User: How does this antibody Fv sit on its target, an H-type small acid-soluble spore protein from Sporomusaceae?

Target: MQQNRAAEIISSSFNFEVTWHGKPVWIESVNKVQNRAEIVILGSQDKCDVPIEELEETGNFESMVD

Starting design: VH: EVQLVESGGGLVQPGGSLRLSCAASGFTLSSKTIHWVRQAPGKGLEWVASIWARYGIISYADSVKGRFTISADTSKNTAYLQMNSLRAEDTAVYYCARNSFGPRIGGKPPFHLSYWGQGTLVTVSS VL: DIQMTQSPSSLSASVGDRVTITCRASQSIGYNLAWYQQKPGKAPKLLIYSADTLQSGVPSRFSGSRSGTDFTLTISSLQPEDFATYYCQQGDSPALTLTFGQGTKVEIK

Predicted starting complex, target first:
Amino acid sequence: MQQNRAAEIISSSFNFEVTWHGKPVWIESVNKVQNRAEIVILGSQDKCDVPIEELEETGNFESMVD
Amino acid sequence: EVQLVESGGGLVQPGGSLRLSCAASGFTLSSKTIHWVRQAPGKGLEWVASIWARYGIISYADSVKGRFTISADTSKNTAYLQMNSLRAEDTAVYYCARNSFGPRIGGKPPFHLSYWGQGTLVTVSS
Amino acid sequence: DIQMTQSPSSLSASVGDRVTITCRASQSIGYNLAWYQQKPGKAPKLLIYSADTLQSGVPSRFSGSRSGTDFTLTISSLQPEDFATYYCQQGDSPALTLTFGQGTKVEIK
């Protein structure tokens, strides 16, 4: 994932589905200087600091407006 | 059209077993989190178990751990609740429901149940 | 575990009344709270998510608010179709678990 896209996702009114190494995650914050993100792994609740390029979108999303 | 249809409820003796089904249509079941929520007669709502089948994520309420097993069959687009060692306090209408995530506000997104089935009655009685 | 304490357990009101139902979380949950309406023999219906956001198709007489760990559902002018039981719900999105309040039954006076 590109760092501009990661920043766009965390500020979006859409809930874009994101994975890290095949695990669903929540992006907590983006560090554009270091090209890293803080994530929470759903289910286990493990917190990680990972390279943004390792984050992937699945193409699934939910609109916050119906 | 998103639909969830529960089945498999009935009368069972204490210590018995029952398997509930939640058939999904209008979406791919494994792509969403599916929840079982029960309601004893005249009582409130109680969360029982959750599954996100695509990622193999499962959670149980303490009241059912070790007795209930949630699962899914993706080829049938169906979730299941296997209930073993049933007790009188397990008597309830059992609903299945699908999550939605709300907008991000100060951290993790809020989490709510936007789609519900009609419920299936389980009665545990001698 | 997070407990949700809902009050009152029941209330009686007349059509046109302003109705207020409160839910208190045992610890900070931010805006992670939903409100549901349930009529006898029916599944719950989502009214409000994210503490204060109206679900599509829900009448504007329903509103939600938050003050710290106290959450309020308000019906500004009660209608005949609003006599029901109301539940608050907290969801833990990382763990994918849920906690409901005990419910509030709104009855006709």
């Amino acid at each position: 994932m590109q760092q501009n896209r990661a920043a766009e996702i965390i500020s979006s009114s859409f809930n874009f589905e994101v994975t890290w190494h095949g695990k669903p995650v929540w992006i907590e914050s983006v560090n554009k200087v270091q090209n890293r993100a803080e994530i929470v792994i759903l289910g286990s609740q493990d917190k990680c600091d990972v390279p943004i390029e390792e984050l992937e979108e699945t193409g699934n999303f939910e609109s916050m407006v119906d | 059209e998103v639909q969830l249809v529960e089945s498999g409820g009935g009368l069972v003796q204490p210590g018995g077993s029952l398997r509930l089904s939640c058939a999904a249509s209008g979406f791919t079941l494994s792509s969403k989190t599916i929840h079982w929520v029960r309601q004893a007669p005249g009582k409130g709502l109680e969360w029982v178990a959750s599954i996100w089948a695509r990622y193999g994520i499962i959670s149980y309420a303490d009241s059912v751990k070790g007795r209930f097993t949630i699962s899914a069959d993706t080829s049938k687009n169906t979730a299941y609740l296997q209930m073993n060692s049933l007790r009188a306090e397990d008597t309830a209408v059992y609903y299945c429901a699908r999550n939605s995530f709300g907008p991000r506000i100060g951290g993790k997104p809020p989490f709510h149940l936007s789609y519900w089935g009609q419920g299936t009655l389980v009665t545990v009685s001698s | 575990d997070i407990q949700m304490t809902q009050s009152p357990s029941s209330l009686s009101a007349s059509v046109g009344d302003r109705v207020t139902i409160t839910c208190r979380a045992s610890q900070s949950i931010g805006y992670n709270l939903a409100w549901y309406q349930q009529k006898p023999g029916k599944a719950p219906k989502l009214l409000i998510y994210s503490a204060d956001t109206l679900q599509s198709g829900v009448p504007s007489r329903f509103s939600g608010s938050r003050s710290g760990t106290d959450f309020t559902l308000t019906i500004s002018s009660l209608q005949p179709e609003d006599f029901a039981t109301y539940y608050c719900q907290q969801g833990d999105s990382p763990a994918l678990t849920l906690t409901f309040g005990q419910g509030t039954k709104v009855e006709i006076k």

Reply: The structures, and every verdict on binding, are computed predictions rather than measurements. Numbering is sequential along each chain, and residues without a VH or VL label are the target's.

In CDR-H2, VH W52, Y55 and I57 gather around P24, while VH R54 pairs with E17. CDR-H3 lies across W26 and reaches I10, E28 and M64. VH K32 forms a salt bridge with E62, and CDR-L3 meets V40, G43 and Q45.

User: What does VH T33→I do, in CDR-H1?

Reply: The threonine has no stable target contact. The mutant scores above the start and becomes the current lead. Isoleucine makes no stable contact either, and VH K108 loses its hold on W26 and E28, so the contacts leave the gain unexplained.

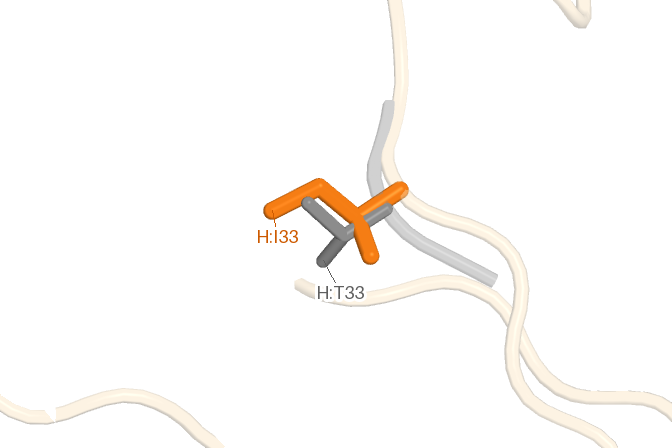
VH T33→I has no target residue near enough to draw; close-ups show old side chains gray, new ones orange and target residues blue. Throughout, dashed lines are the polar contacts of just the one model drawn; the text goes by what most predictions agree on, which may be fewer bonds.

User: And VH R54→D + I57→F + S100→N?

Reply: VH R54 pairs with E17, VH I57 rests on P24, and VH S100 grazes E62. This mutant scores below the current lead. The salt bridge disappears, phenylalanine lies against G43, and asparagine brushes E62 and D66. An acid facing E17 is a plausible cost, though the substitutions are not separated here.

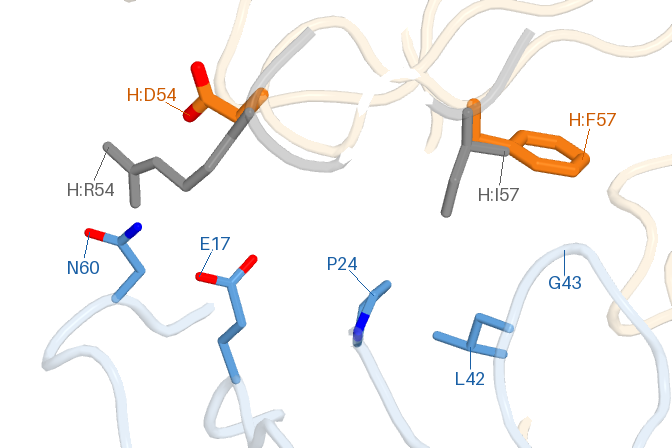
VH R54→D + I57→F, shown with target E17, P24, L42 and G43.

User: What about VH N99→Q, in CDR-H3?

Reply: The asparagine only skims E62. The mutant scores about level with the current lead and is not kept. The longer amide is just as marginal a contact.

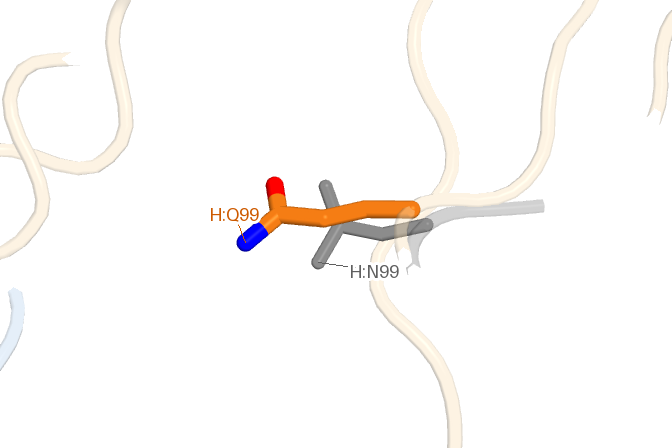
VH N99→Q, with no target residue close enough to appear.

User: How does VH G102→S fare?

Reply: The glycine's backbone hydrogen-bonds to N15. With serine, the design scores far below the current lead. That bond goes, and serine merely brushes M64. VH F101 trades its E62 bond for contact with M64, and VH R104 stops packing on I10 and W26. The loop may need a backbone shape that glycine adopts most easily.

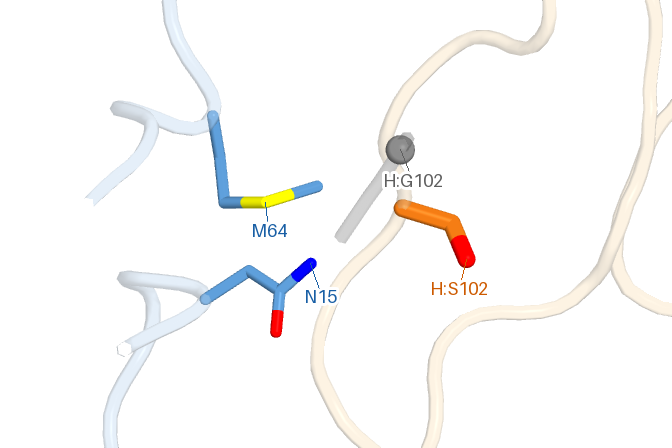
VH G102→S beside target N15 and M64.

User: And VH S100→N by itself?

Reply: The serine sits at the fringe of E62. The mutant scores much the same, so the current lead stays. Asparagine is equally peripheral, which suggests that the earlier triple's loss comes from its CDR-H2 substitutions.

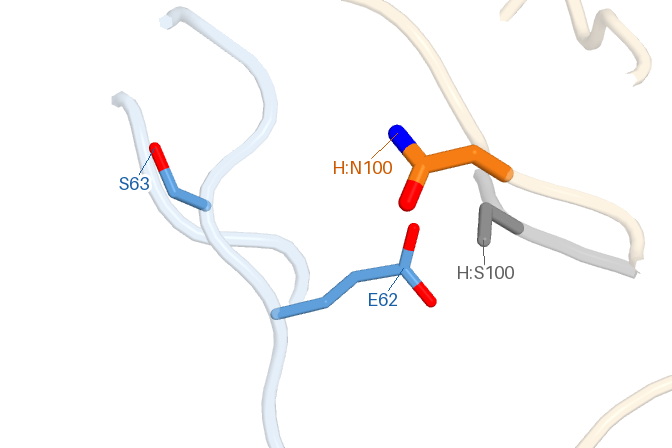
VH S100→N near target E62 and S63.

User: What happens with VH R104→Y?

Reply: The arginine lies against I10 and W26. Tyrosine scores below it. The new residue retains W26 and bonds to N15 through its backbone, but misses I10, while VH P103 leaves M64 and VH F101 loses its E62 bond. Arginine's long, flexible chain probably fits here better than a rigid ring.

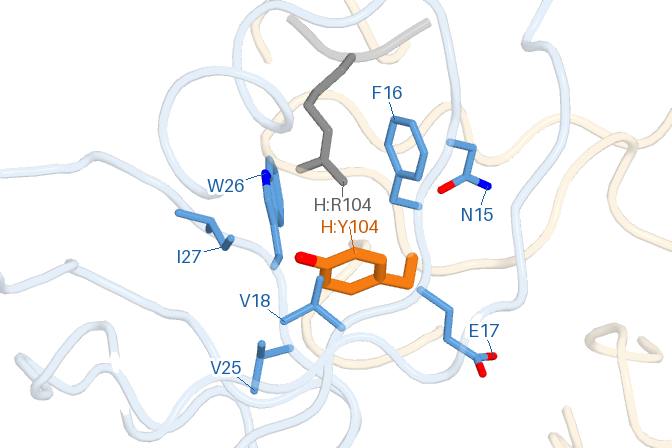
VH R104→Y with target N15, E17, W26 and I27, the old binder overlaid on the new pose.

User: What about VL Q55→K, in CDR-L2?

Reply: The glutamine has no lasting target contact. This mutant scores above the current lead and replaces it. Lysine packs against D66, and VH H112 and S114 gain hydrogen bonds to that residue. VH G107 also bonds to W26, though VH F101 leaves N15. Positive charge plausibly helps settle the target's acidic tail.

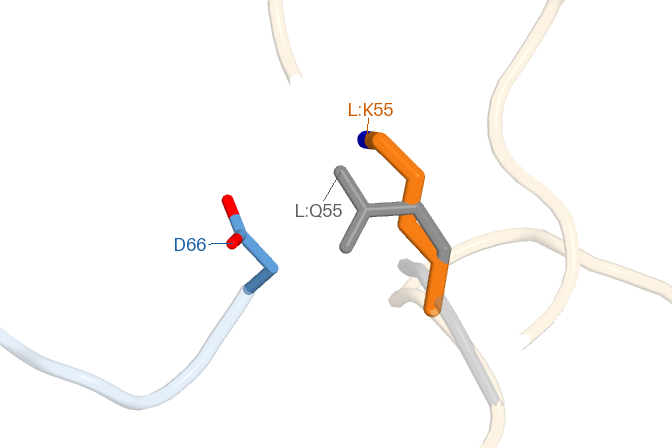
VL Q55→K with target D66, the old binder overlaid on the new pose.

User: And VL A95→L, in CDR-L3?

Reply: The alanine makes only glancing contact with Q45. The result scores on a par with the current lead and is set aside. Leucine covers S44 and Q45, but VH R104 loses a hydrogen bond to the I10 backbone, perhaps offsetting the added packing.

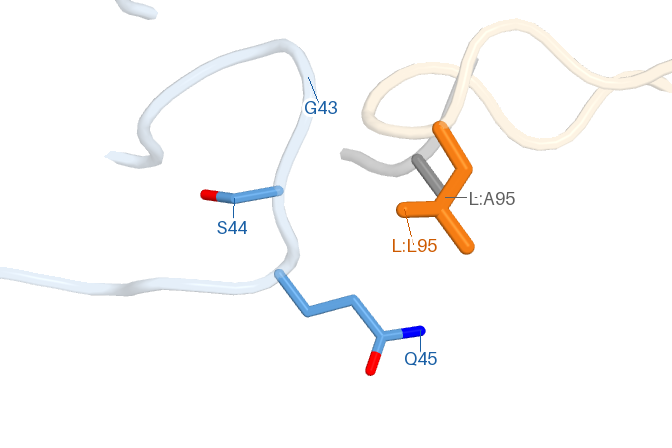
VL A95→L beside target G43, S44 and Q45.

User: What comes of VH Y55→Q + VH S114→K + VL L54→K?

Reply: VH Y55 hydrogen-bonds to E17 and covers E17, T19 and P24. VH S114 bonds to D66, which VL L54 just grazes. Together the substitutions score far below the current lead. Glutamine retains only P24, and VH W52 slips off that proline. VH K114 still engages D66, while VL K54 has no stable contact. Losing tyrosine's ring and hydroxyl is the likeliest cause, though it is not isolated.

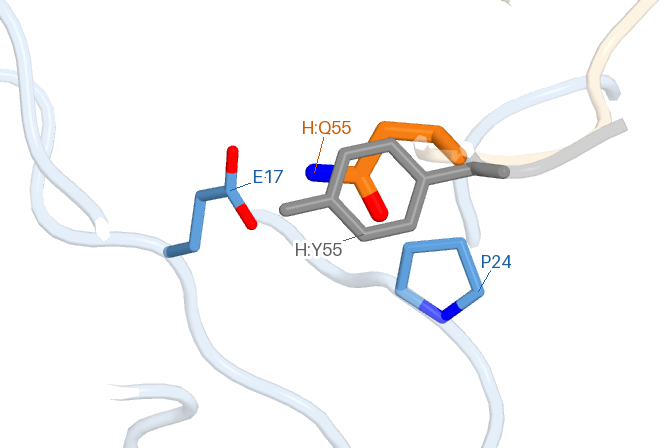
VH Y55→Q with target E17 and P24, the old binder overlaid on the new pose.

User: And VH W52→V?

Reply: The tryptophan spans P24 and L42. The mutant scores below the current lead. Valine reaches only L42, VH I57 shifts from G43 to L42, and VH Y55 loses T19. A small side chain seems unable to cover this nonpolar patch.

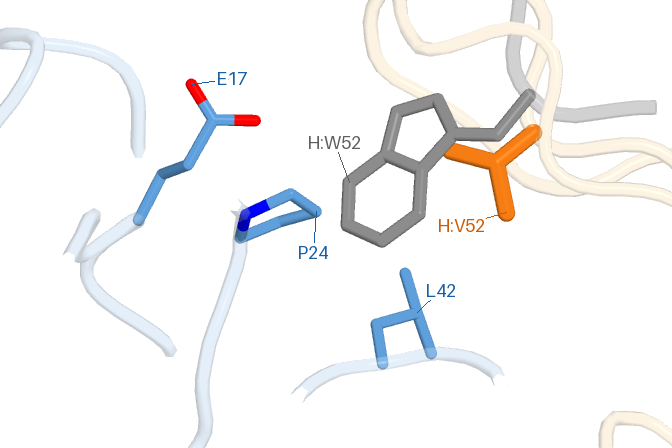
VH W52→V with target E17, P24 and L42.

User: What about VH R104→Q + VL L54→G + VL S93→G?

Reply: In the current lead, VH R104 packs on I10 and W26 and bonds to the backbones of I10 and I27. VL L54 skims D66, and VL S93 skims L42. The combination scores below that design. Glutamine rests on E17 instead, VL G54 has no stable contact, and VL G93 brushes W26. VL K55 gains a salt bridge with D66. Losing arginine's anchorage may outweigh that, but the glycines could also contribute.

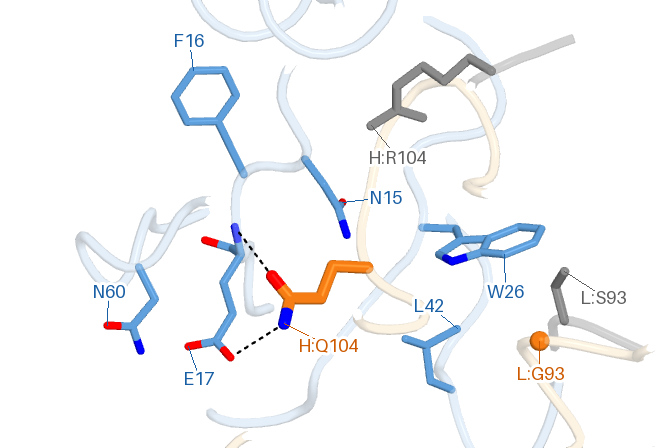
VH R104→Q + VL S93→G with target E17, W26 and L42, the old binder overlaid on the new pose.

User: How does VL L96→S do?

Reply: The leucine leans on G43. Serine scores about the same and is not carried forward. It hydrogen-bonds to Q45, and VL S93 bonds to the G43 backbone, while some contacts elsewhere lapse. This edge appears to accept either packing or polar bonding.

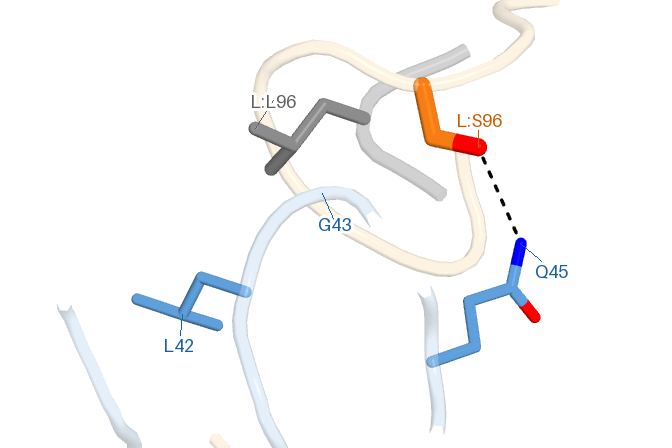
VL L96→S near target L42, G43 and Q45.

User: And VH R54→K + VL T53→I + VL P94→A?

Reply: VH R54 pairs with E17, and VL T53 has no stable contact. VL P94 packs on V40 and Q45 and shares a backbone hydrogen bond with G43. Scoring above the current lead, this mutant takes over. Lysine preserves the salt bridge, isoleucine stays off the target, and alanine keeps V40 and the G43 bond. VH K108 and VL S93 engage W26 as VH R104 leaves it. Removing proline may let CDR-L3 settle, but no single substitution can be credited.

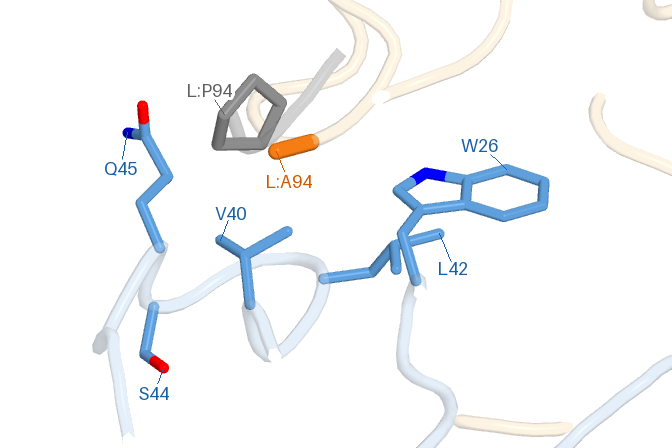
VL P94→A with target W26, V40, L42 and Q45.

User: What of VH F101→L + VH R104→W + VL L96→Q?

Reply: VH F101 rests on W26, and VH R104 packs on I10 and bonds to the I27 backbone. VL L96 has no stable contact in this lead. The mutant scores far below it. Leucine touches N15 and W26 and bonds to E62 through its backbone, while glutamine stays clear. Tryptophan lies on W26 and E28, without arginine's contacts, and VH K108 and VL S93 lose interactions with W26. Replacing arginine is again a suspect, though the others may share the cost.

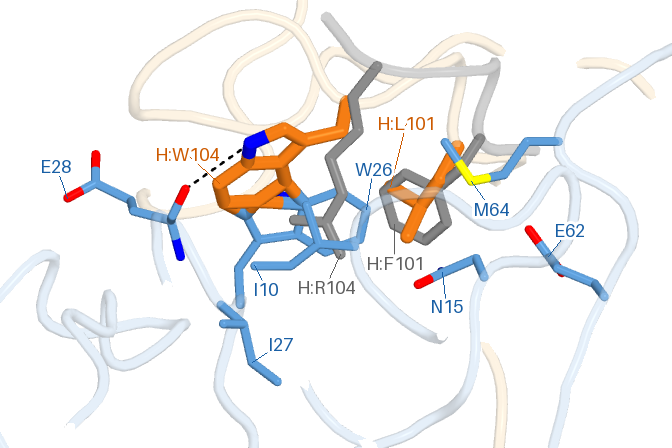
VH F101→L + R104→W with target I10, N15, W26, I27 and E28.

User: And VH S31→G + VL A95→L + VL L98→A?

Reply: Of these, only VL A95 has a steady contact, with Q45. The mutant scores above the current lead and is kept. Leucine covers S44 and Q45, the other new residues stay off the target, and VH K108 regains its E28 salt bridge. VL A95→L alone made little difference earlier, so the gain may depend on its companions or on the changed background.

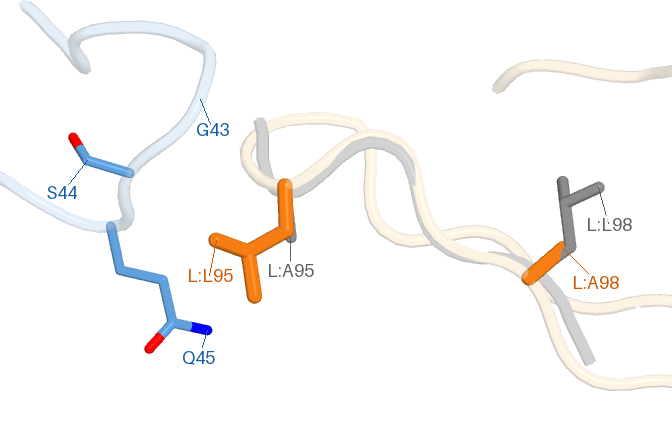
VL A95→L + L98→A with target G43, S44 and Q45.

User: Which design is best overall, and what does this target want?

Reply: That last mutant, which scores far above the start and has a confidently predicted interface. It carries VH S31→G + T33→I + R54→K and VL T53→I + Q55→K + P94→A + A95→L + L98→A.

Final design: VH: EVQLVESGGGLVQPGGSLRLSCAASGFTLSGKIIHWVRQAPGKGLEWVASIWAKYGIISYADSVKGRFTISADTSKNTAYLQMNSLRAEDTAVYYCARNSFGPRIGGKPPFHLSYWGQGTLVTVSS VL: DIQMTQSPSSLSASVGDRVTITCRASQSIGYNLAWYQQKPGKAPKLLIYSADILKSGVPSRFSGSRSGTDFTLTISSLQPEDFATYYCQQGDSALLTATFGQGTKVEIK

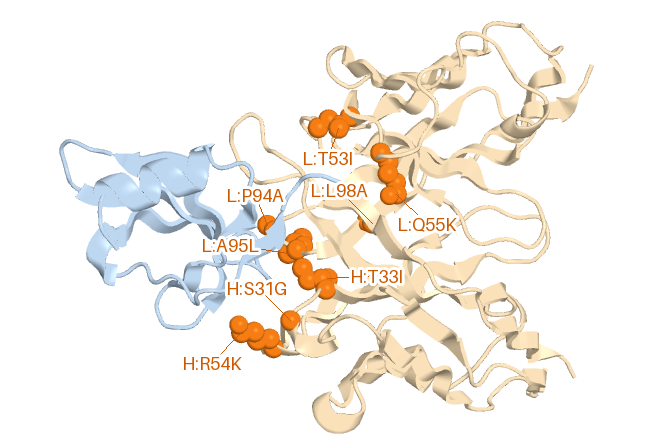
The final complex, with the target pale blue, the binder pale orange and side chains that differ from the start as orange spheres.

The predictions favor large aromatics at VH 52 and 55, covering P24, L42 and T19, with arginine or lysine at VH 54 facing E17. In CDR-H3 they favor glycine at VH 102 and arginine at VH 104, reaching I10 and the I27 backbone. VH F101, K108 and P109 surround W26, while VH K108 and K32 pair with E28 and E62. Lysine at VL 55 is favored near the acidic tail, although in the final model VH H112, VL Y49 and VL S56 hold D66.

VH 99 and 100 and VL 95 and 96 tolerate the single substitutions tried, and CDR-L3 keeps its G43 backbone bond with proline or alanine at VL 94. The predictions argue against shrinking the CDR-H2 aromatics, placing an acid opposite E17, or replacing VH G102 or R104.